# Recognition of a UrcA family protein by a minibinder

The surface covered on the target, a UrcA family protein from Alphaproteobacteria, comprised the edge of a β-sheet, one face of that sheet and a neighbouring helix. Arginines lay across it, interspersed with small hydrophobic patches. An 85-residue minibinder was varied against this surface, each trial being made on the running best and compared with it. All structures and binding effects described here were predicted by computation, and none was measured experimentally.

Target sequence: MLVAAAVATSAVETWTAGDDGLTQRFAEDLRLATAAMTGPPLRATIAQIEPTSGGKWITTVTFRRAGRDIYVARCTRKERDLPQCAQRAAAAAERLLRKVR

Starting binder sequence: PPPPSPEELRRFFMSLPPDEFLRRRLSPANRRLINEFQREFFRRGRRRGARGGVIRIPPPDPDFEVYMFSDAALEELARRLRAAQ

Computed backbone of the complex, before any changes:
């Protein structure tokens, strides 16, 4: 028996489609931000983070849940602010979990 | 191997974990097309008459959007993947 029982199962399961360090770090940030969330299963697939002009990056998270619901969250920030994108995606995940009643 | 059908794309996005057979069919070129389509889909979803729900996450942020991905969008994506073969 361990303290891990407090967050043994998150409703949000993350998957990453990119193996680069930036995408992997973003995926870990999202996983940590959603670790305590409960509810019906919600899968989050994280696309490889892509650059834009002006030194910004685009994160794309595709959320899936039971049935045919697919939601796409996109966030554009400078690299140093990508943790904000993870927090925003986590807020979206929480909202999606609340909508499932 | 042939590109995924609309239903196979839906299954891929819905799976936990993603189906290994479908993962192998998502070549780097296919992944690029999917990413390009998603970017176009966001642009088109913002126009008048576009379908889909927008989930607002306070505070408002023009650089963060959430859209519901429709069956019609999946059908169009499958058509584009077939055309790229």
């Amino acid at each position: 028996m361990l303290v891990a029982a407090a967050v043994a199962t998150s409703a949000v399961e993350t998957w990453t489609a990119g193996d680069d360090g930036l995408t992997q770090r973003f995926a870990e940030d999202l996983r940590l931000a959603t670790a305590a969330m409960t509810g019906p299963p919600l899968r989050a697939t994280i696309a490889q983070i892509e650059p834009t002009s002006g030194g910004k990056w685009i994160t794309t998270v595709t959320f899936r849940r039971a049935g045919r619901d697919i939601y796409v969250a996109r966030c554009t920030r400078k690299e140093r602010d990508l943790p904000q994108c993870a927090q925003r995606a986590a807020a979206a995940a929480e909202r999606l979990l609340r909508k499932v009643r | 191997p042939p590109p995924p059908s609309p239903e196979e794309l839906r299954r891929f996005f819905m799976s936990l974990p993603p189906d290994e057979f479908l993962r192998r069919r998502l070549s780097p070129a296919n992944r690029r097309l999917i990413n390009e389509f998603q970017r176009e889909f966001f642009r088109r979803g913002r126009r008048r008459g576009a379908r889909g729900g927008v989930i607002r996450i306070p505070p408002p942020d023009p650089d963060f959007e959430v859209y519901m991905f429709s069956d019609a969008a999946l059908e169009e994506l499958a058509r584009r993947l077939r055309a790229a073969q």

In the starting design, binder residues 63 to 69 ran alongside target residues 70 to 76, paired through backbone hydrogen bonds. The preceding binder loop lay against the target helix, while binder helices 1 and 3 covered the sheet face and nearby loops.

## The paired strand and its flanks

In trial 1, E7Q/R23M/M68V/L74R gave a predicted loss. Binder E7 had formed a salt bridge with target R68, and R23 had grazed target W15. Binder M68 and L74 had rested on target Y71 and I70, respectively. The variant could not be placed reliably on the target. Removing an acid and adding an arginine near target R68 may have been unfavourable, but no mutation was tested separately.

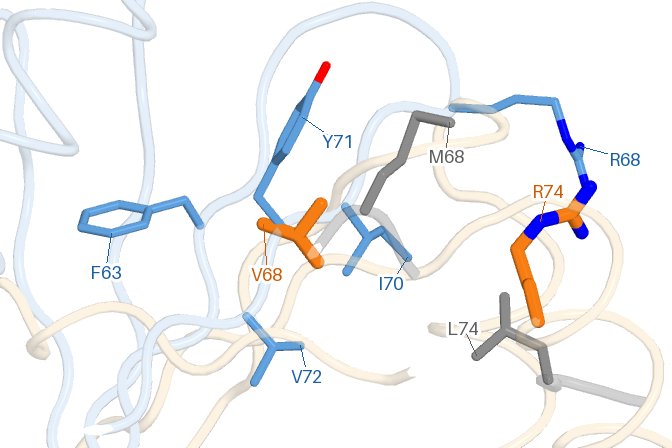
M68V and L74R, laid onto the earlier pose near target R68, I70 and Y71, with old side chains in gray, new ones in orange and target residues in blue. These views use one predicted model apiece and draw its polar contacts as dashes; the discussion ignores those that don't recur across predictions.

Trial 2, R10Q/F12I/Q38F/P58S, produced a poorer predicted binder. Binder R10 had hydrogen-bonded to the backbone of target R68, and Q38 to target T62, whereas F12 and P58 had made only glancing contacts. A phenylalanine side chain cannot supply the bond to T62, although without a dependable model of the complex the cause remained open.

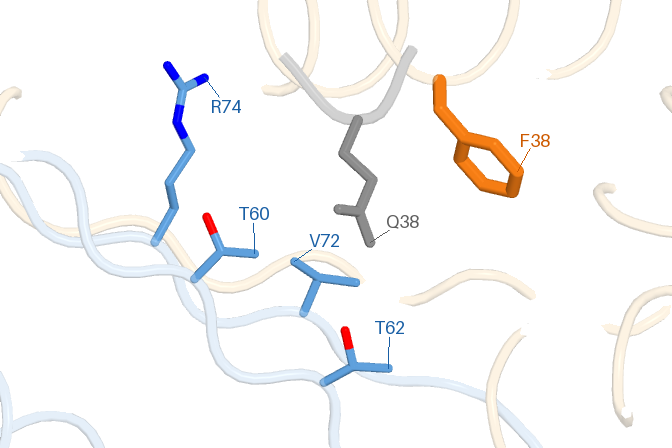
Q38F beside target T60, T62, V72 and R74.

R10S/L16N/I57V/F69R, in trial 3, also brought a predicted loss. Besides replacing binder R10, it altered hydrophobic side chains that had lain against the target: L16 on E13 and R43, I57 on A91, A92 and R95, and F69 on I70 and V72. No convincing binding mode emerged, possibly because smaller or more polar residues covered these patches less well.

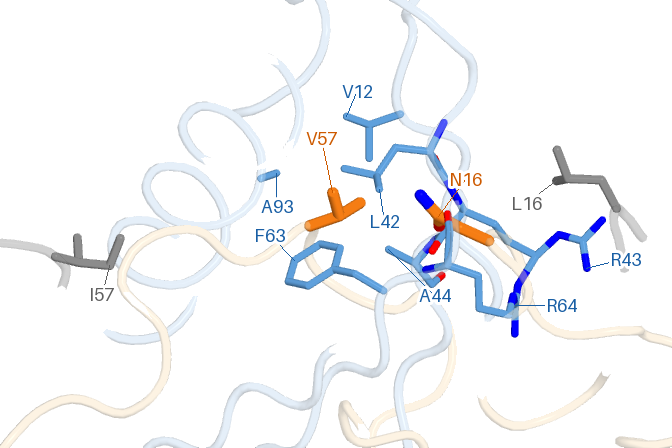
I57V and L16N, laid onto the earlier pose, with target residues including R43, R64 and A93.

Trial 4 combined M14N/I57V/P59T/F64Y for a predicted loss, leaving the starting design as the running best. Binder M14 had leaned on target R64, A66 and R68, and the backbones of I57 and P59 had bonded to target R88. Binder F64 had sat between the target's sheet and helix. The new contacts were uncertain, and the loss could not be assigned to one position.

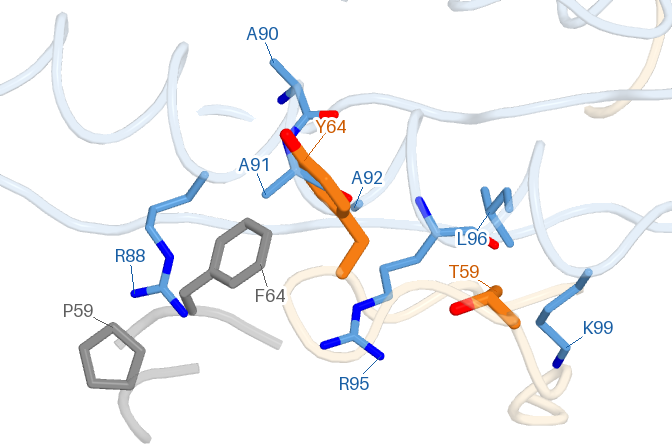
F64Y and P59T, laid onto the earlier pose, with target residues including R88, A91, A92 and R95.

In trial 5, F69Y alone gave a predicted gain and entered the running best. Like the phenylalanine, the tyrosine paired its backbone with target I70 and laid its ring over I70 and V72. Elsewhere, binder F13 reached target I70 and P18 reached target A17, while S15 lost its backbone bond to target R43 and L16 left target E13. The added hydroxyl had no identified partner, so the local contacts did not explain the gain.

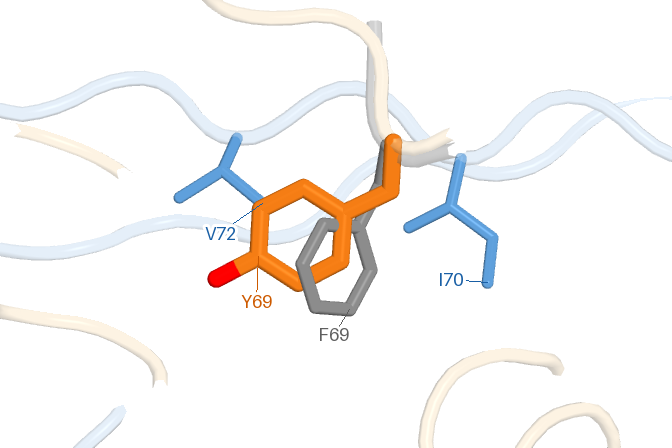
F69Y with target I70 and V72.

## The sheet face and its rim

Trial 6, F42E, made a better predicted binder and was carried forward. In binder helix 3, F42 had lain against target V72 and R74. The glutamate gave up V72 but stayed against R74 and formed a salt bridge with it. An arginine offers both a surface to pack against and a charge to pair with, and here pairing the charge appeared to be worth more than the broader contact of a ring.

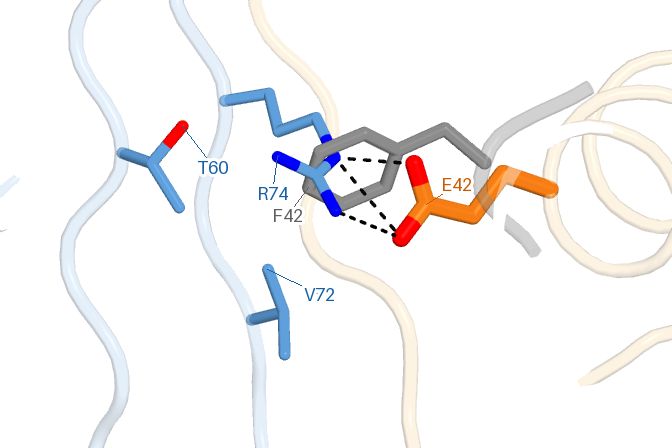
F42E with target T60, V72 and R74.

With R10W/Y67F/Y69H, trial 7 showed a large predicted loss. Binder R10 had contacted target R68 and I70, Y67 had touched target R74, and Y69 had covered target I70 and V72. The variant had no well-defined bound arrangement. A bulky tryptophan at 10 or a smaller, more polar ring at 69 could have disturbed the packing around I70, but the effects were not separated.

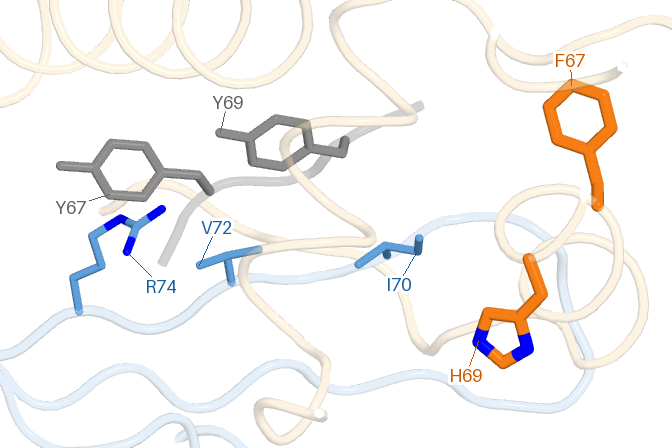
Y69H and Y67F, laid onto the earlier pose beside target I70, V72 and R74.

Trial 8 introduced R11E/L16V/Y67F/M68H and yielded a large predicted gain, so all four mutations were retained. Binder R11 in helix 1 had lacked a stable partner, whereas E11 formed salt bridges with target R43 and R64. Binder H68 preserved the methionine's packing on target D69 and Y71 and added a hydrogen bond to D69. The shorter V16 stayed on target W15 and A17 but left T16, and nearby binder M14 gained contact with target F63.

Binder F67 kept the tyrosine's backbone pairing with target V72 and its contact with R74, which suggested that Y67F alone had not caused the preceding loss. The charge reversal at 11 and the hydrogen bond at 68 were plausible sources of the gain, although neither was isolated.

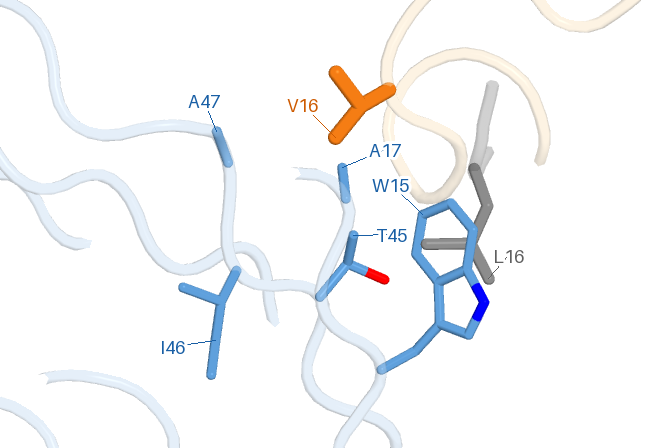
L16V, with the old binder laid onto the new pose, near target W15, A17 and T45.

In trial 9, N30Q/N35D/L74M gave a better predicted binder, which became the running best. In binder helix 4, L74 had only brushed target R68 and I70, and the flexible methionine settled against I70. Binder positions 30 and 35 made no persistent contact before or after. Either closer packing or extra negative charge near a basic surface might have helped.

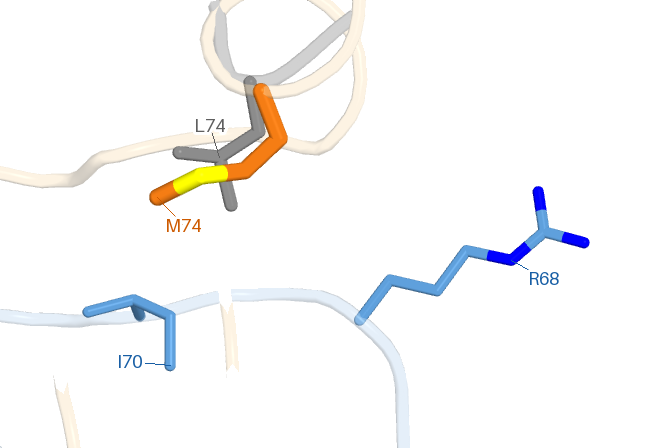
L74M with target R68 and I70.

## Packing along the strand, helices and loops

V66A, in trial 10, caused a large predicted loss. Binder V66 had projected from the paired strand onto target A73, and the alanine variant could not be positioned with confidence. Because A73 has only a methyl side chain, the binder probably needed the bulk of valine to fill the space beside it.

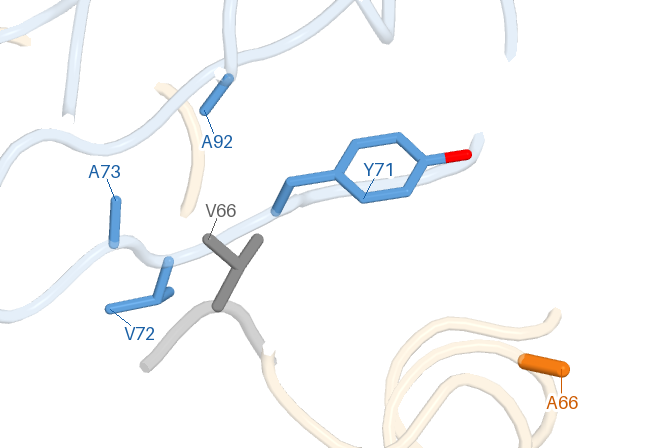
V66A, laid onto the earlier pose, with target Y71, V72, A73 and A92.

Trial 11, M14V, resulted in a poorer predicted binder. At the end of binder helix 1, M14 had reached across target R43, T62, F63, R64 and I70. Valine retained the backbone hydrogen bond to target T45 and added one to R43, but no longer touched F63 or I70. The reach of the unbranched side chain seemed to matter more than the added bond.

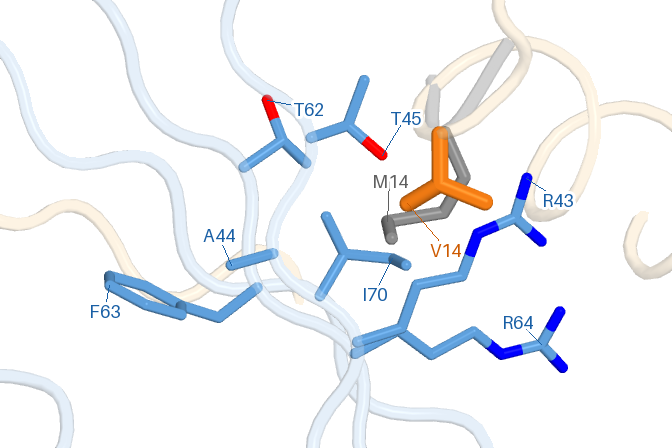
M14V among target R43, T45, T62, F63, R64 and I70.

In trial 12, Q38V left predicted binding essentially unchanged and was not adopted. Although binder Q38 had bonded to target T62 in the starting design, by this stage it merely skimmed target R74, as did the valine. There was apparently little interaction left to lose.

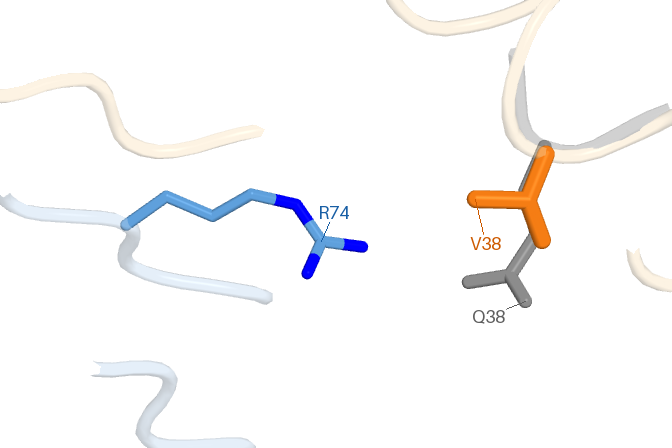
Q38V beside target R74.

Trial 13, P17Q, was likewise about neutral for predicted binding, and the proline stayed. Binder P17 had rested on target A17, while glutamine found no lasting partner. This small contact between loops therefore appeared dispensable.

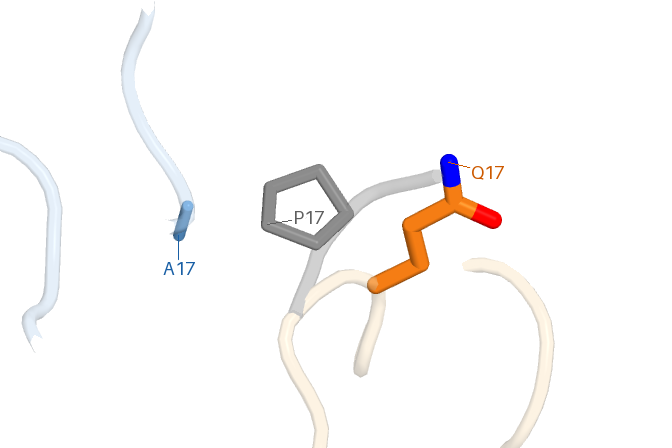
P17Q beside target A17.

## Charged positions facing the target's arginines

In trial 14, R10E led to a large predicted loss. Despite their like charges, binder R10 had packed against target R64 and R68, as well as touching I70 and hydrogen-bonding to the R68 backbone. Glutamate held no steady contact, and the salt bridges from binder E7 to target R64 and from E11 to target R43 and R64 also disappeared. The arginine's length and hydrogen-bond donors may have held helix 1 in place for those acids, a role that charge alone would not have suggested.

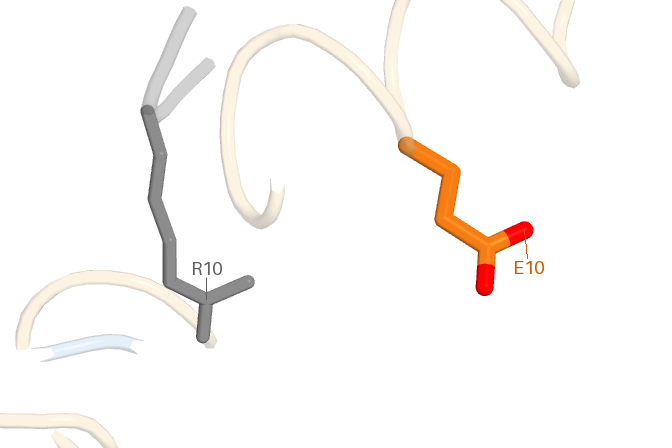
R10E, with the old binder laid onto the new pose and no target residue close enough to be drawn.

Trial 15 tested D63K, a much poorer predicted binder. The lysine kept the backbone pairing with target T76 but lost the aspartate's packing there and brought a positive charge close to target K56 and R77. Binder F64 gained contact with target A92, while E7 and R10 lost theirs with target R64. Repulsion at the entrance to the paired strand was the likely cause.

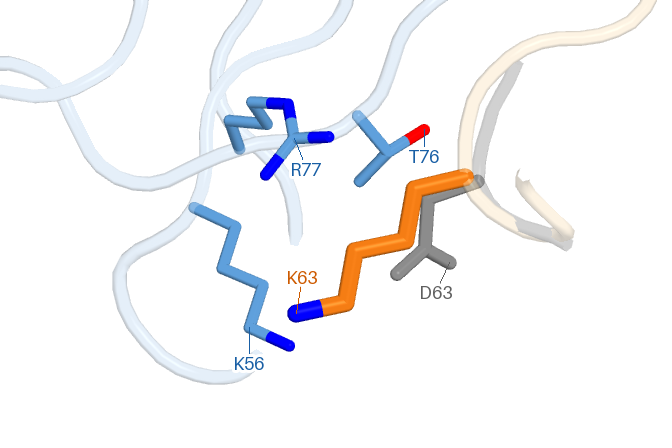
D63K with target K56, T76 and R77.

E42L, in trial 16, also gave a large predicted loss. The binder glutamate's salt bridge and packing with target R74 vanished, and leucine established nothing in their place. Glutamate had now outperformed both an aromatic and an aliphatic residue, supporting the inference that its charge was what suited this site.

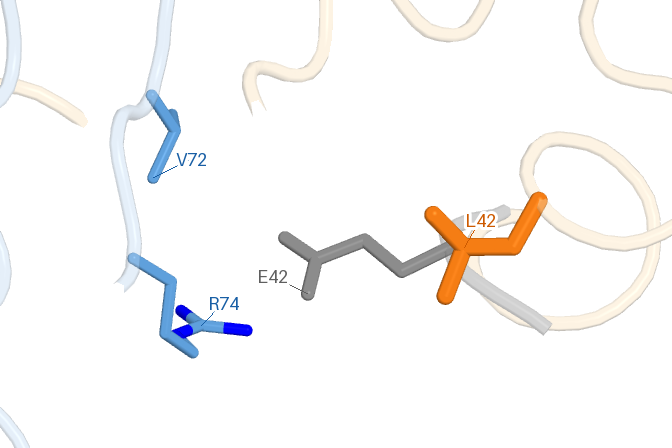
E42L with target V72 and R74.

## Side chains on either face of the paired strand

Trial 17, F67L, brought a predicted loss. The backbone bond to target V72 survived, but binder E42 no longer packed against target R74, and M74 left target I70. New contacts from binder V16 to target A47 and from V66 to target Y71 evidently did not compensate. The ring may have acted indirectly, supporting neighbouring side chains over the sheet.

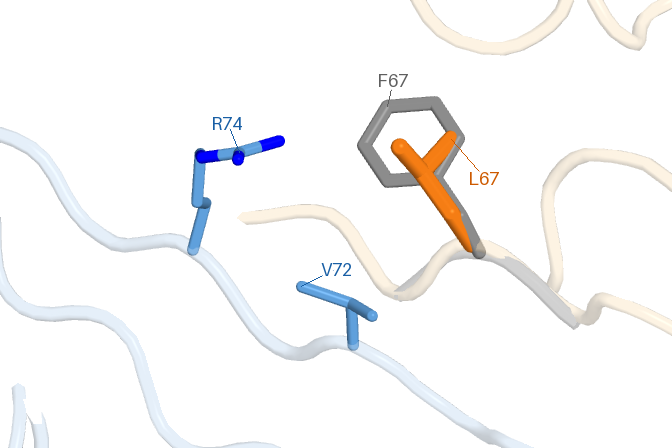
F67L with target V72 and R74.

In trial 18, F64W made a much poorer predicted binder. Binder F64 had occupied a pocket formed by target A73 and C75 on the sheet and R88 and A89 on the helix. No reliable complex was obtained with tryptophan, whose larger ring may not have fitted. The loss in trial 4, which included F64Y, was consistent with a tight pocket but did not establish one.

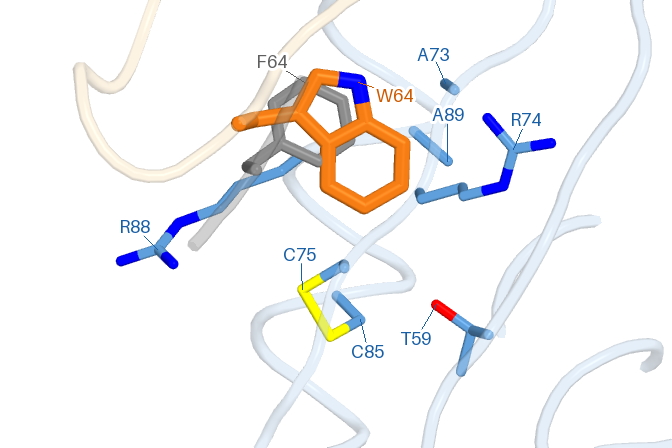
F64W with target residues including A73, C75, R88 and A89.

Trial 19, E65L, produced a large predicted loss. Binder E65 had paired with target R74 through its backbone, and the variant's placement was uncertain. Leucine can make the same backbone bond, so that contact did not explain the result. Removing negative charge beside a basic surface was one possible cause.

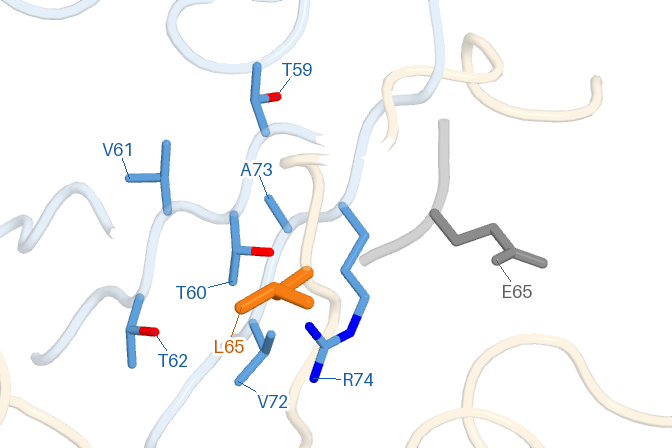
E65L, laid onto the earlier pose, with target residues including V72, A73 and R74.

## The interface as a whole

The best design overall was the one reached in trial 9, carrying R11E/L16V/N30Q/N35D/F42E/Y67F/M68H/F69Y/L74M. It was a much better predicted binder than the starting design, and its interface was modelled with confidence.

Final binder sequence: PPPPSPEELREFFMSVPPDEFLRRRLSPAQRRLIDEFQREFERRGRRRGARGGVIRIPPPDPDFEVFHYSDAAMEELARRLRAAQ

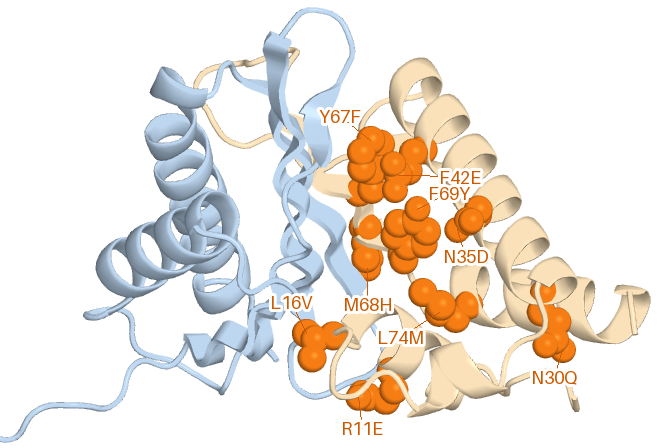
The whole final complex, with the target in pale blue, the binder in pale orange and side chains that differ from the start as orange spheres.

The predictions favoured a binder that extended the target's sheet through backbone bonds at positions 63, 65, 67 and 69, with closely fitted side chains along the strand. These were phenylalanine at 64 between sheet and helix, valine at 66 against target A73, an aromatic ring at 67, and tyrosine at 69 over target I70 and V72. A long, flexible methionine was preferred at binder position 14. Binder H68 and M74 suited the rim, although both arrived with other mutations, and the loop bearing I55, I57 and D61 covered the target helix.

Acidic residues were favoured opposite the target's basic ones, most clearly binder E42 at target R74 and D63 near target K56 and R77, and glutamate was preferred to leucine at 65. Binder E7, E11, D61 and D71 supplied further salt bridges. The exception was binder position 10, where an arginine that packed and donated a hydrogen bond did far better than an acid. Positions 17 and 38 each tolerated the single mutation tried there. The predictions argued against shortening the side chains at 14 and 66, enlarging the ring at 64, removing the ring at 67, reversing the charge at 10 or 63, and exchanging the acids at 42 and 65 for hydrophobic residues.